# A nanobody against a helical face of a DUF86 protein

A lone arginine stood out on the target's surface, a long, positively charged side chain beside a patch of alanines, valine and isoleucines. The target was a DUF86 domain-containing protein from Alicyclobacillaceae, possibly a single domain of it, and the binder was a nanobody. Every structure here was modelled, and every gain, loss or lack of change was a computed estimate, with nothing measured.

Target sequence: MFITDQHRTQIRRFLEVMEGQSQILCTIKEHTPDEFQTQPVLQAAAERALHIALECLTDIGNIIIDALVMRDAASYEDIFLILTEEGVFEKEFAEHFVKAVRFRKTLVHDYLDLTHEHVFRVVQEHAEDFATVKTSIAKYVQLT

Starting nanobody: EVQLVESGGGLVQAGGSLRLSCVASGITLENGVLAWYRQPPGNERDWVATILDDLTSYADSVKGRFTVSRDNAKNTLYLQMNSLEPEDTATYYCWDLAFNIWGQGTLVTVSS

Computed backbone of the complex, before any changes:
Amino acid sequence: MFITDQHRTQIRRFLEVMEGQSQILCTIKEHTPDEFQTQPVLQAAAERALHIALECLTDIGNIIIDALVMRDAASYEDIFLILTEEGVFEKEFAEHFVKAVRFRKTLVHDYLDLTHEHVFRVVQEHAEDFATVKTSIAKYVQLT
Amino acid sequence: EVQLVESGGGLVQAGGSLRLSCVASGITLENGVLAWYRQPPGNERDWVATILDDLTSYADSVKGRFTVSRDNAKNTLYLQMNSLEPEDTATYYCWDLAFNIWGQGTLVTVSS
Repeated sequence: MFITDQHRTQIRRFLEVMEGQSQILCTIKEHTPDEFQTQPVLQAAAERALHIALECLTDIGNIIIDALVMRDAASYEDIFLILTEEGVFEKEFAEHFVKAVRFRKTLVHDYLDLTHEHVFRVVQEHAEDFATVKTSIAKYVQLT
Repeated sequence: EVQLVESGGGLVQAGGSLRLSCVASGITLENGVLAWYRQPPGNERDWVATILDDLTSYADSVKGRFTVSRDNAKNTLYLQMNSLEPEDTATYYCWDLAFNIWGQGTLVTVSS
């Protein structure tokens, strides 16, 4: 089983979307906590960008897992863990970034528990990490 | 090339109104996060208003007087400024969050 050119084309499209969201998050990161807390539009933009970027990772992960006939994922987090086991991501990076992957559940399912302070903390800690995710995936599937 | 070009600035008397325009080229403004900032003479650039789809936010100093809007067909961002005060005198800039780019600015002078 192997990654085809069709898989690479699909993955490239998701990575382009992820890169766009990473740019949005990095720009939001340049704001102070007070600026973020007082601007509902920035709050909405951060949540949307985090959600879309994490969905892109999930979709890419499913393409890779299916193409290489890896073990079945038990959850969204497990998709990321399978890719890490396969060597797509460095261990130290993955241990750091899994916190952002876990946050996806709060964004999608537990949004009543979501606070703007928590969203901004995730932006501050992980906005630049999506560039590393993109680079790691691109290298693994030979887009570079 | 992505560009933002502001226009519509000028001299207006206190209590007057102006509408600023920001025309984008090289990108579409639809679904973007767009903002207006202003830089009063000799001061730092201050946030004025931000728009995402139909969601808007305003600085306290302009709430109720300024309205941000967007015309996707014309790829243009607007700032309607009413009840202008001398402290609104500034160079006004539009900004696109995703590209982190600024226009050149348009000067608004509000006289007493």

Numbering ran sequentially along each chain, without an antibody numbering scheme. At the start, the nanobody's D53 formed a salt bridge with that arginine, the target's R48. The rest of CDR2 lay against the target's V41, A44 and A45, while CDR3 rested on its I24, T27 and I28. Substitutions were always in the nanobody, and each design was compared with the baseline, the best one up to that point.

## Around the target's V41 and A45

The first design combined N31S in CDR1 with L52S/L55I in CDR2, and it was predicted to be severely damaging. No reliable binding pose emerged. N31 had only grazed the target's R48, but L52 had covered its A44 and A45, and L55 its V41. Alanines offer a flat, nonpolar surface that a small, polar serine covers poorly, so L52S was a plausible cause, although it was not tested alone.

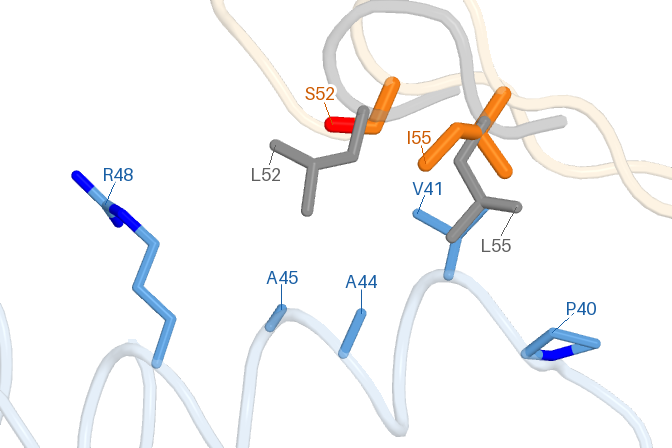
L52S/L55I near the target's V41, A44, A45 and R48, with old side chains in gray, new ones in orange and target residues in blue. Here and below, any dashes link polar atoms that lie close in one sampled model; the text goes by what most predictions agree on, which may be fewer bonds.

V33I, in CDR1, was predicted to be tolerated, with essentially no change. Valine had just brushed the target's V41 and A45, whereas isoleucine, one carbon larger, packed against I24 and A45. The closer fit brought no clear benefit, and the starting design remained the baseline.

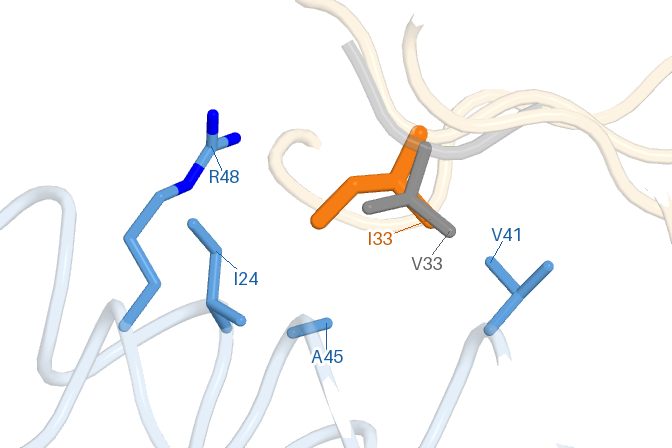
V33I beside the target's I24, V41, A45 and R48.

The calculation strongly disfavored L55F/S57F/N100Y, which put aromatic rings into CDR2 and CDR3. L55 had leaned on the target's V41, S57 had hydrogen-bonded to that residue's backbone, and N100 had lain against T27. The variant had no dependable pose. Phenylalanine cannot replace a hydroxyl's hydrogen bond, and any of the rings might have been too bulky.

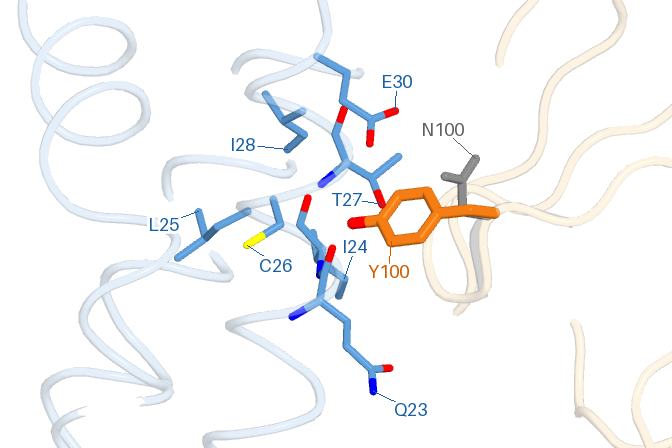
N100Y near the target's T27 and E30, with the variant laid onto the earlier design's pose.

## CDR3 along the target's I24 and T27

A98K, in CDR3, was computed to be favorable and became the baseline. Alanine had touched the target's I24; lysine kept that contact and reached G20. A glycine leaves open space on a helix surface, and lysine's long hydrocarbon stem can lie there with its charged tip in water. No salt bridge appeared, so the gain probably came from packing.

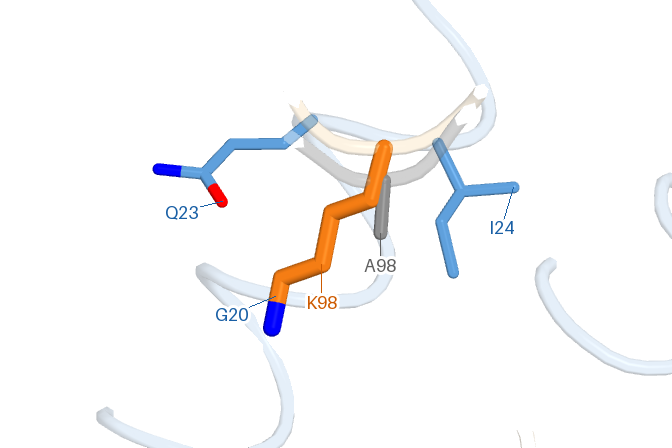
A98K alongside the target's G20, Q23 and I24.

Shrinking side chains in CDR1 and CDR3 with V33S/K98G/N100S was expected to hurt badly, and the model found no convincing pose. V33 had been only a marginal contact, but K98 had covered the target's G20 and I24. In this baseline, N100 both packed on T27 and hydrogen-bonded to E30. The shorter replacements presumably could not reach these partners, and glycine may also have loosened the loop.

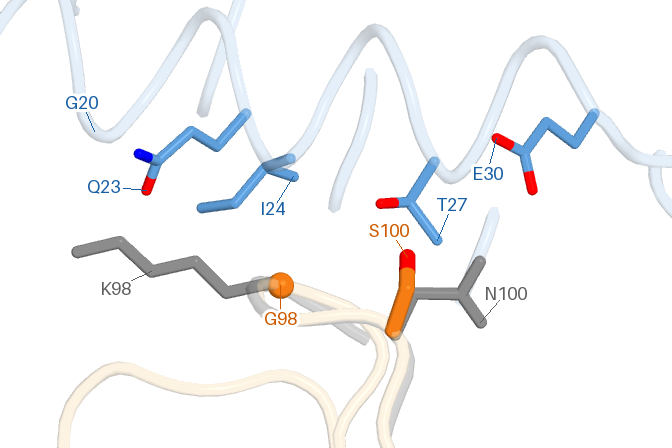
K98G/N100S near the target's G20, I24, T27 and E30, with the variant laid onto the earlier design's pose.

## Across the face, from the target's P40 to I24

S57D/L97F, in CDR2 and CDR3, was predicted to be advantageous and was carried forward. S57 had by then been resting on the target's P40; aspartate instead met Q39 and V41 and hydrogen-bonded to the V41 backbone. F97 kept leucine's contacts with T27 and I28 and its backbone hydrogen bond to T27, but traded I24 for H31 and L42.

Elsewhere, the nanobody's V33 settled onto the target's A45, while W95 lost the target's H31 and N100 lost T27 and E30. The added polar bond or the broader ring may have outweighed those losses, but neither substitution was isolated.

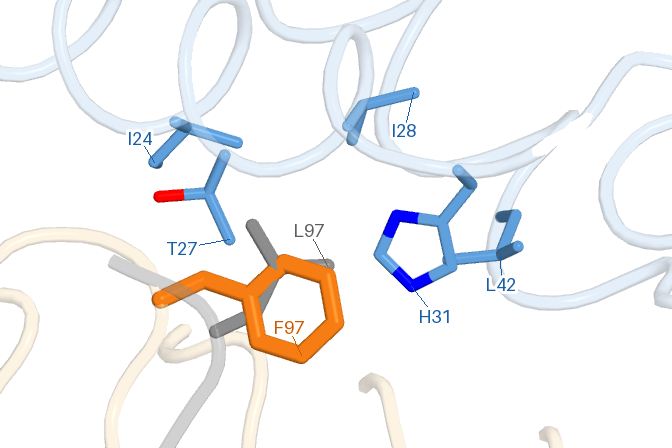
L97F among the target's I24, T27, I28, H31 and L42.

On this baseline, V33I was computed to be highly unfavorable. Valine had been packed against the target's A45, and with isoleucine no credible pose remained. The same substitution had been neutral earlier, which suggested that the arrangement with D57 and F97 left no room for an extra carbon.

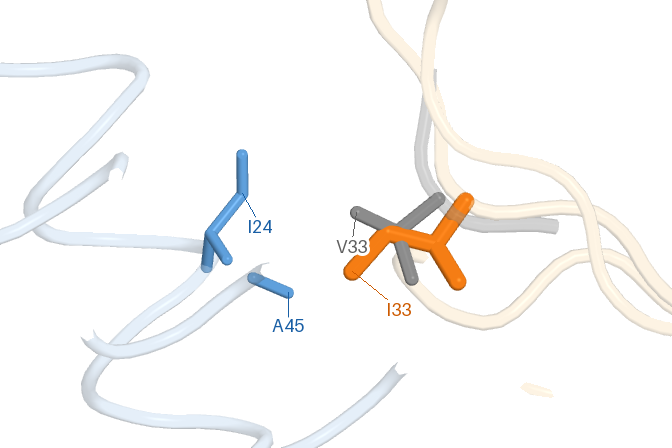
V33I next to the target's I24 and A45.

V33I/D57L/F97L was favored by the calculation and became the baseline. The pose shifted. I33 packed on the target's I24 and A45, and the restored L97 lay across I24, T27 and I28, still with the backbone hydrogen bond. L57 gave up aspartate's bond to V41 and rested on P40, a nonpolar ring well suited to leucine.

The framework joined in: Y37 hydrogen-bonded to the target's Q39, and W47 packed on P40 and V41, although N31 lost a backbone hydrogen bond to R48. Isoleucine at 33 had now been accommodated twice with L97 and had failed with F97. Crowding between these positions was a reasonable inference, but position 57 had changed too.

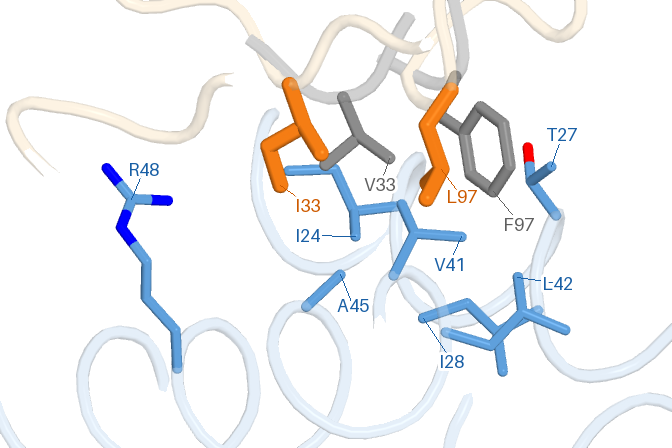
F97L/V33I against the target's I24, T27, I28, V41 and A45.

## The CDR3 contacts from the target's G20 to H31

A large penalty came with W95L/N100S in CDR3, which was predicted to be damaging and gave no trustworthy pose. The tryptophan had spanned the target's T27, H31 and L42, a broad surface that leucine could hardly cover. Serine also removed the amide that had bonded to E30, so the loss could not be assigned to W95L alone.

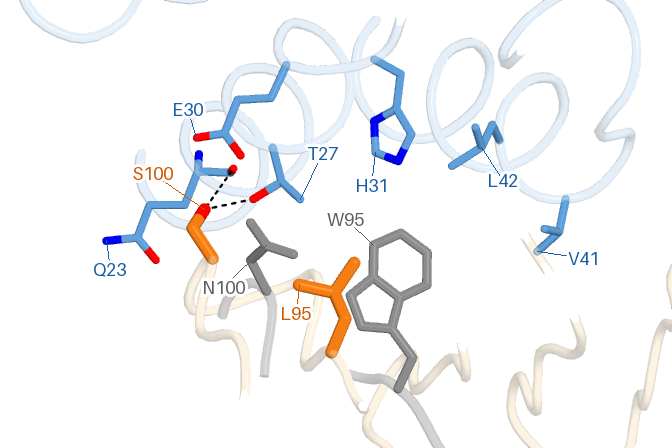
W95L/N100S near the target's T27, E30, H31 and L42.

K98M was expected to hurt, plainly but not drastically. Lysine had run along the target's G20, Q23 and I24; methionine left G20 and touched Q23, I24 and T27. The nanobody's D53, W95 and L97 picked up packing on R48, V41 and L42, respectively, but W47 lost V41, L57 lost P40 and W95 lost T27. Lysine's charged tip may have suited this edge better, though the contacts did not settle the reason. K98 stayed.

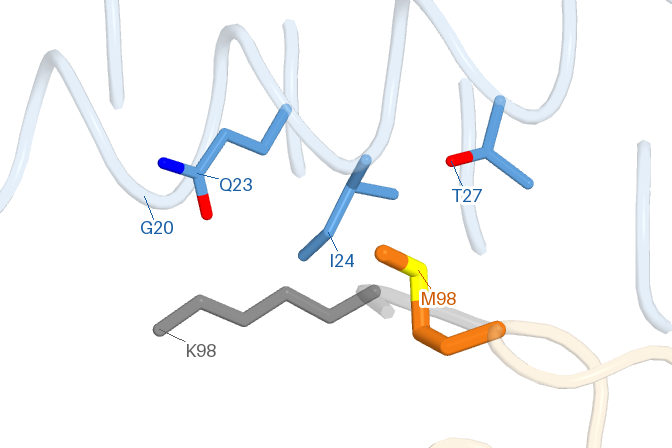
K98M beside the target's G20, Q23, I24 and T27.

L97T/N100Q, also in CDR3, was strongly disfavored by the calculation, and no pose could be placed with confidence. Threonine offered less nonpolar surface than the leucine that had covered the target's I24, T27 and I28. Glutamine kept an amide but moved it a carbon farther out, perhaps spoiling its fit to T27 and E30.

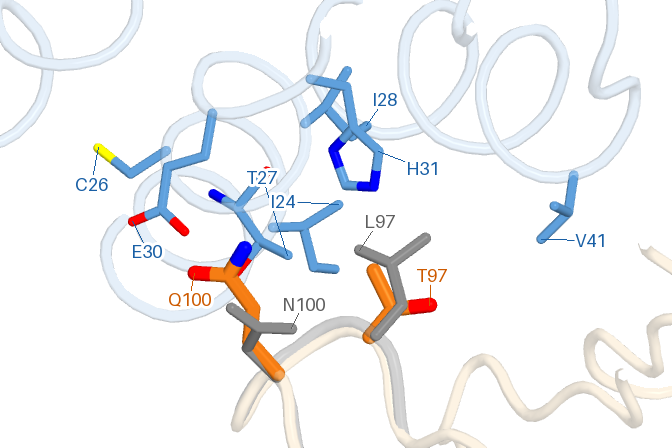
L97T/N100Q near the target's I24, T27, I28 and E30, with the variant laid onto the earlier design's pose.

## The rim, at the target's R48, P40 and E30

L52F/N100R, in CDR2 and CDR3, was computed to be very unfavorable. L52 had fitted against the target's A44, A45 and R48, and N100 against T27 and E30. Arginine might in principle have paired with the glutamate, but no reliable pose formed. Either larger side chain could have been a poor fit.

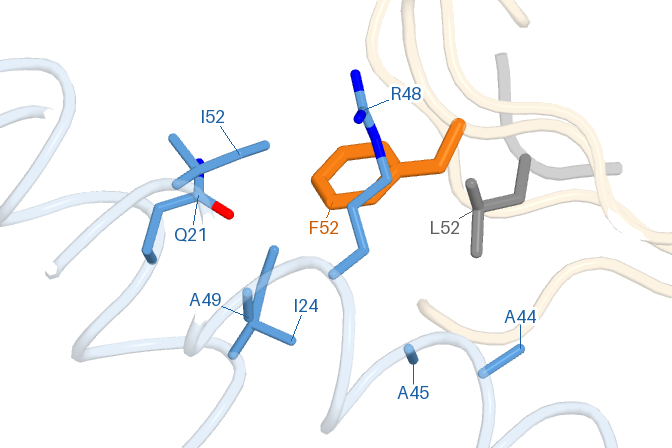
L52F facing the target's A44, A45 and R48.

With a substitution in each CDR, N31H/L57S/F99A was predicted to be highly damaging. The new histidine only grazed the target's R48, where asparagine had held no steady contact, and alanine lost F99's faint touch on Q23. Serine regained the hydrogen bond to the V41 backbone but gave up P40.

The framework contacts of Y37 with Q39, and of W47 with P40 and V41, disappeared as well. Leucine at 57 may have helped seat the framework, though F99 could also have been supporting its own loop.

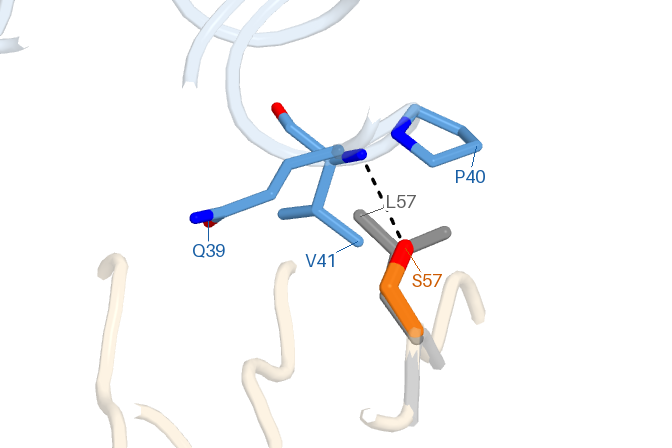
L57S near the target's Q39, P40 and V41, with the old binder laid onto the new pose.

N100S on its own was expected to hurt a great deal. Serine scarcely reached the target's T27 and made no bond to E30. The effect spread through CDR3: W95 lost its packing on T27, and L97 lost its backbone hydrogen bond there, while K98 formed one instead. Asparagine therefore seemed to position the loop in this baseline, and its removal might have been enough to explain the earlier combinations containing N100S.

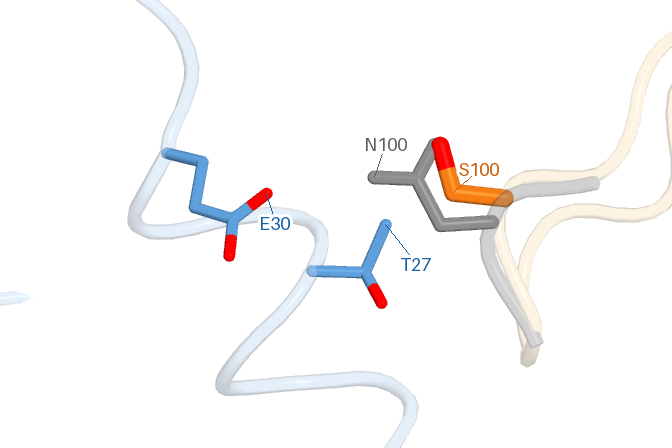
N100S beside the target's T27 and E30.

## Side chains facing the target's two helices

The calculation heavily disfavored L97S in CDR3. Leucine had covered the target's I24, T27 and I28, and with serine there was no dependable pose. Serine still had the backbone atoms needed for the hydrogen bond to T27, so the missing nonpolar bulk was the likelier problem.

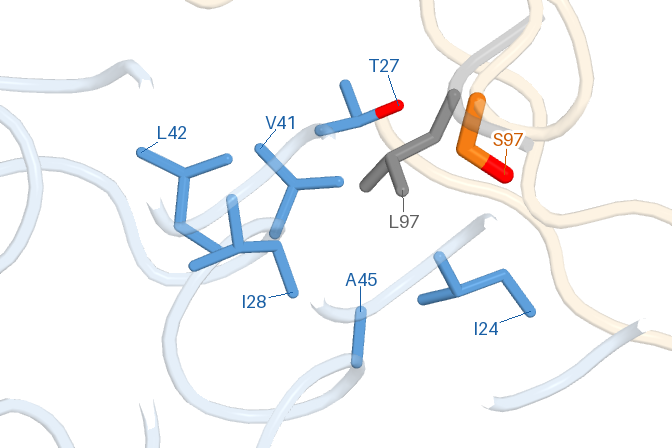
L97S near the target's I24, T27 and I28, with the variant laid onto the earlier design's pose.

L52F/D53E/L57F, all in CDR2, was computed to be markedly unfavorable. F52 still packed on the target's A44, A45 and R48, and E53 kept the salt bridge to R48. However, F57 made no steady contact where leucine had met P40, and the nanobody's I33 came away from I24 and A45. The larger side chains may have kept their local partners at the cost of lifting CDR1 off the surface.

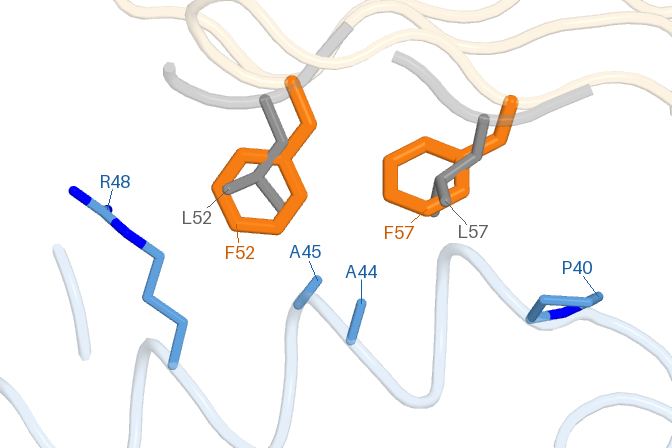
L52F/L57F near the target's P40, A44, A45 and R48.

L97E was predicted to be severely damaging, leaving no credible pose. It put a carboxylate where the CDR3 leucine had packed against the target's I24, T27 and I28. Burying a charge without a partner is costly, and like serine, glutamate probably could not supply the nonpolar cover this patch needed.

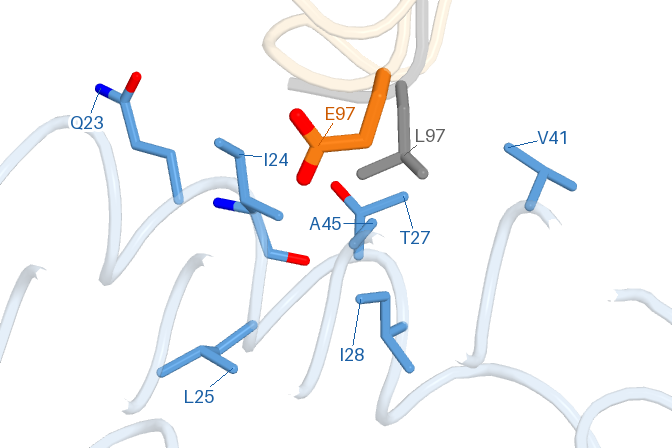
L97E near the target's I24, T27 and I28, with the variant laid onto the earlier design's pose.

For N100W, the computed effect was sharply unfavorable, and the model produced no convincing pose. An indole replaced the compact CDR3 amide that had packed on the target's T27 and bonded to E30. Since serine alone had also done poorly, the position appeared to need a particular reach and hydrogen-bonding geometry.

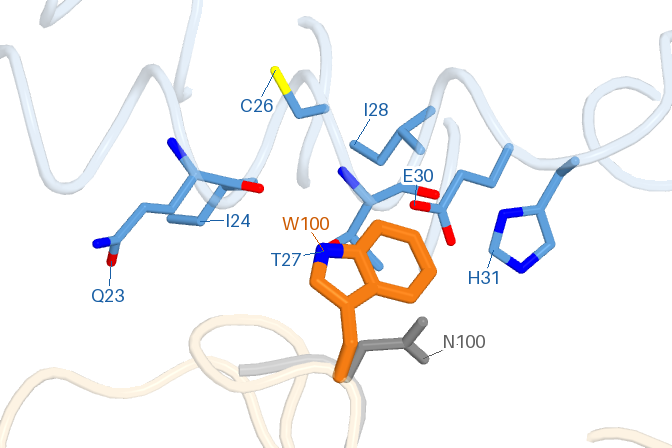
N100W near the target's T27 and E30, with the variant laid onto the earlier design's pose.

## The whole interface

The best design overall came from V33I/D57L/F97L and differed from the start by V33I/S57L/A98K. It was computed to be far more favorable than the starting nanobody, and its interface was predicted with confidence.

Final nanobody: EVQLVESGGGLVQAGGSLRLSCVASGITLENGILAWYRQPPGNERDWVATILDDLTLYADSVKGRFTVSRDNAKNTLYLQMNSLEPEDTATYYCWDLKFNIWGQGTLVTVSS

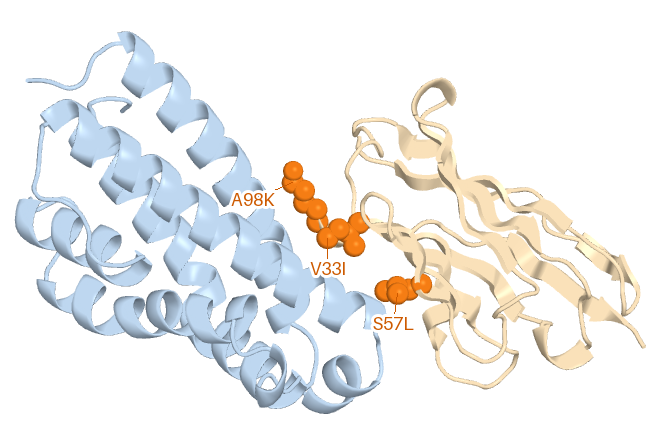
The final complex, with the target in pale blue, the binder in pale orange and the side chains that differ from the start as orange spheres.

The predictions favored a close-fitting nonpolar center with polar contacts around it. The nanobody's position 97 needed a sizeable hydrophobic side chain over the target's I24, T27 and I28, with leucine the one that accompanied I33 successfully. L52 covered A44 and A45, L57 met P40, and W95 spanned T27, H31 and L42. From the framework, W47 lay on P40 and V41, and Y37 bonded to Q39.

At the edges, the predictions favored lysine at 98 along the target's G20 to I24, and asparagine at 100 against T27 and E30. An acid at 53 paired with R48, though its removal was never tested. They argued against small polar or acidic residues at 97, against each replacement tried for N100, and against combining I33 with D57 and F97. Aromatic rings in CDR2 also fared poorly, although they were only tried alongside other substitutions.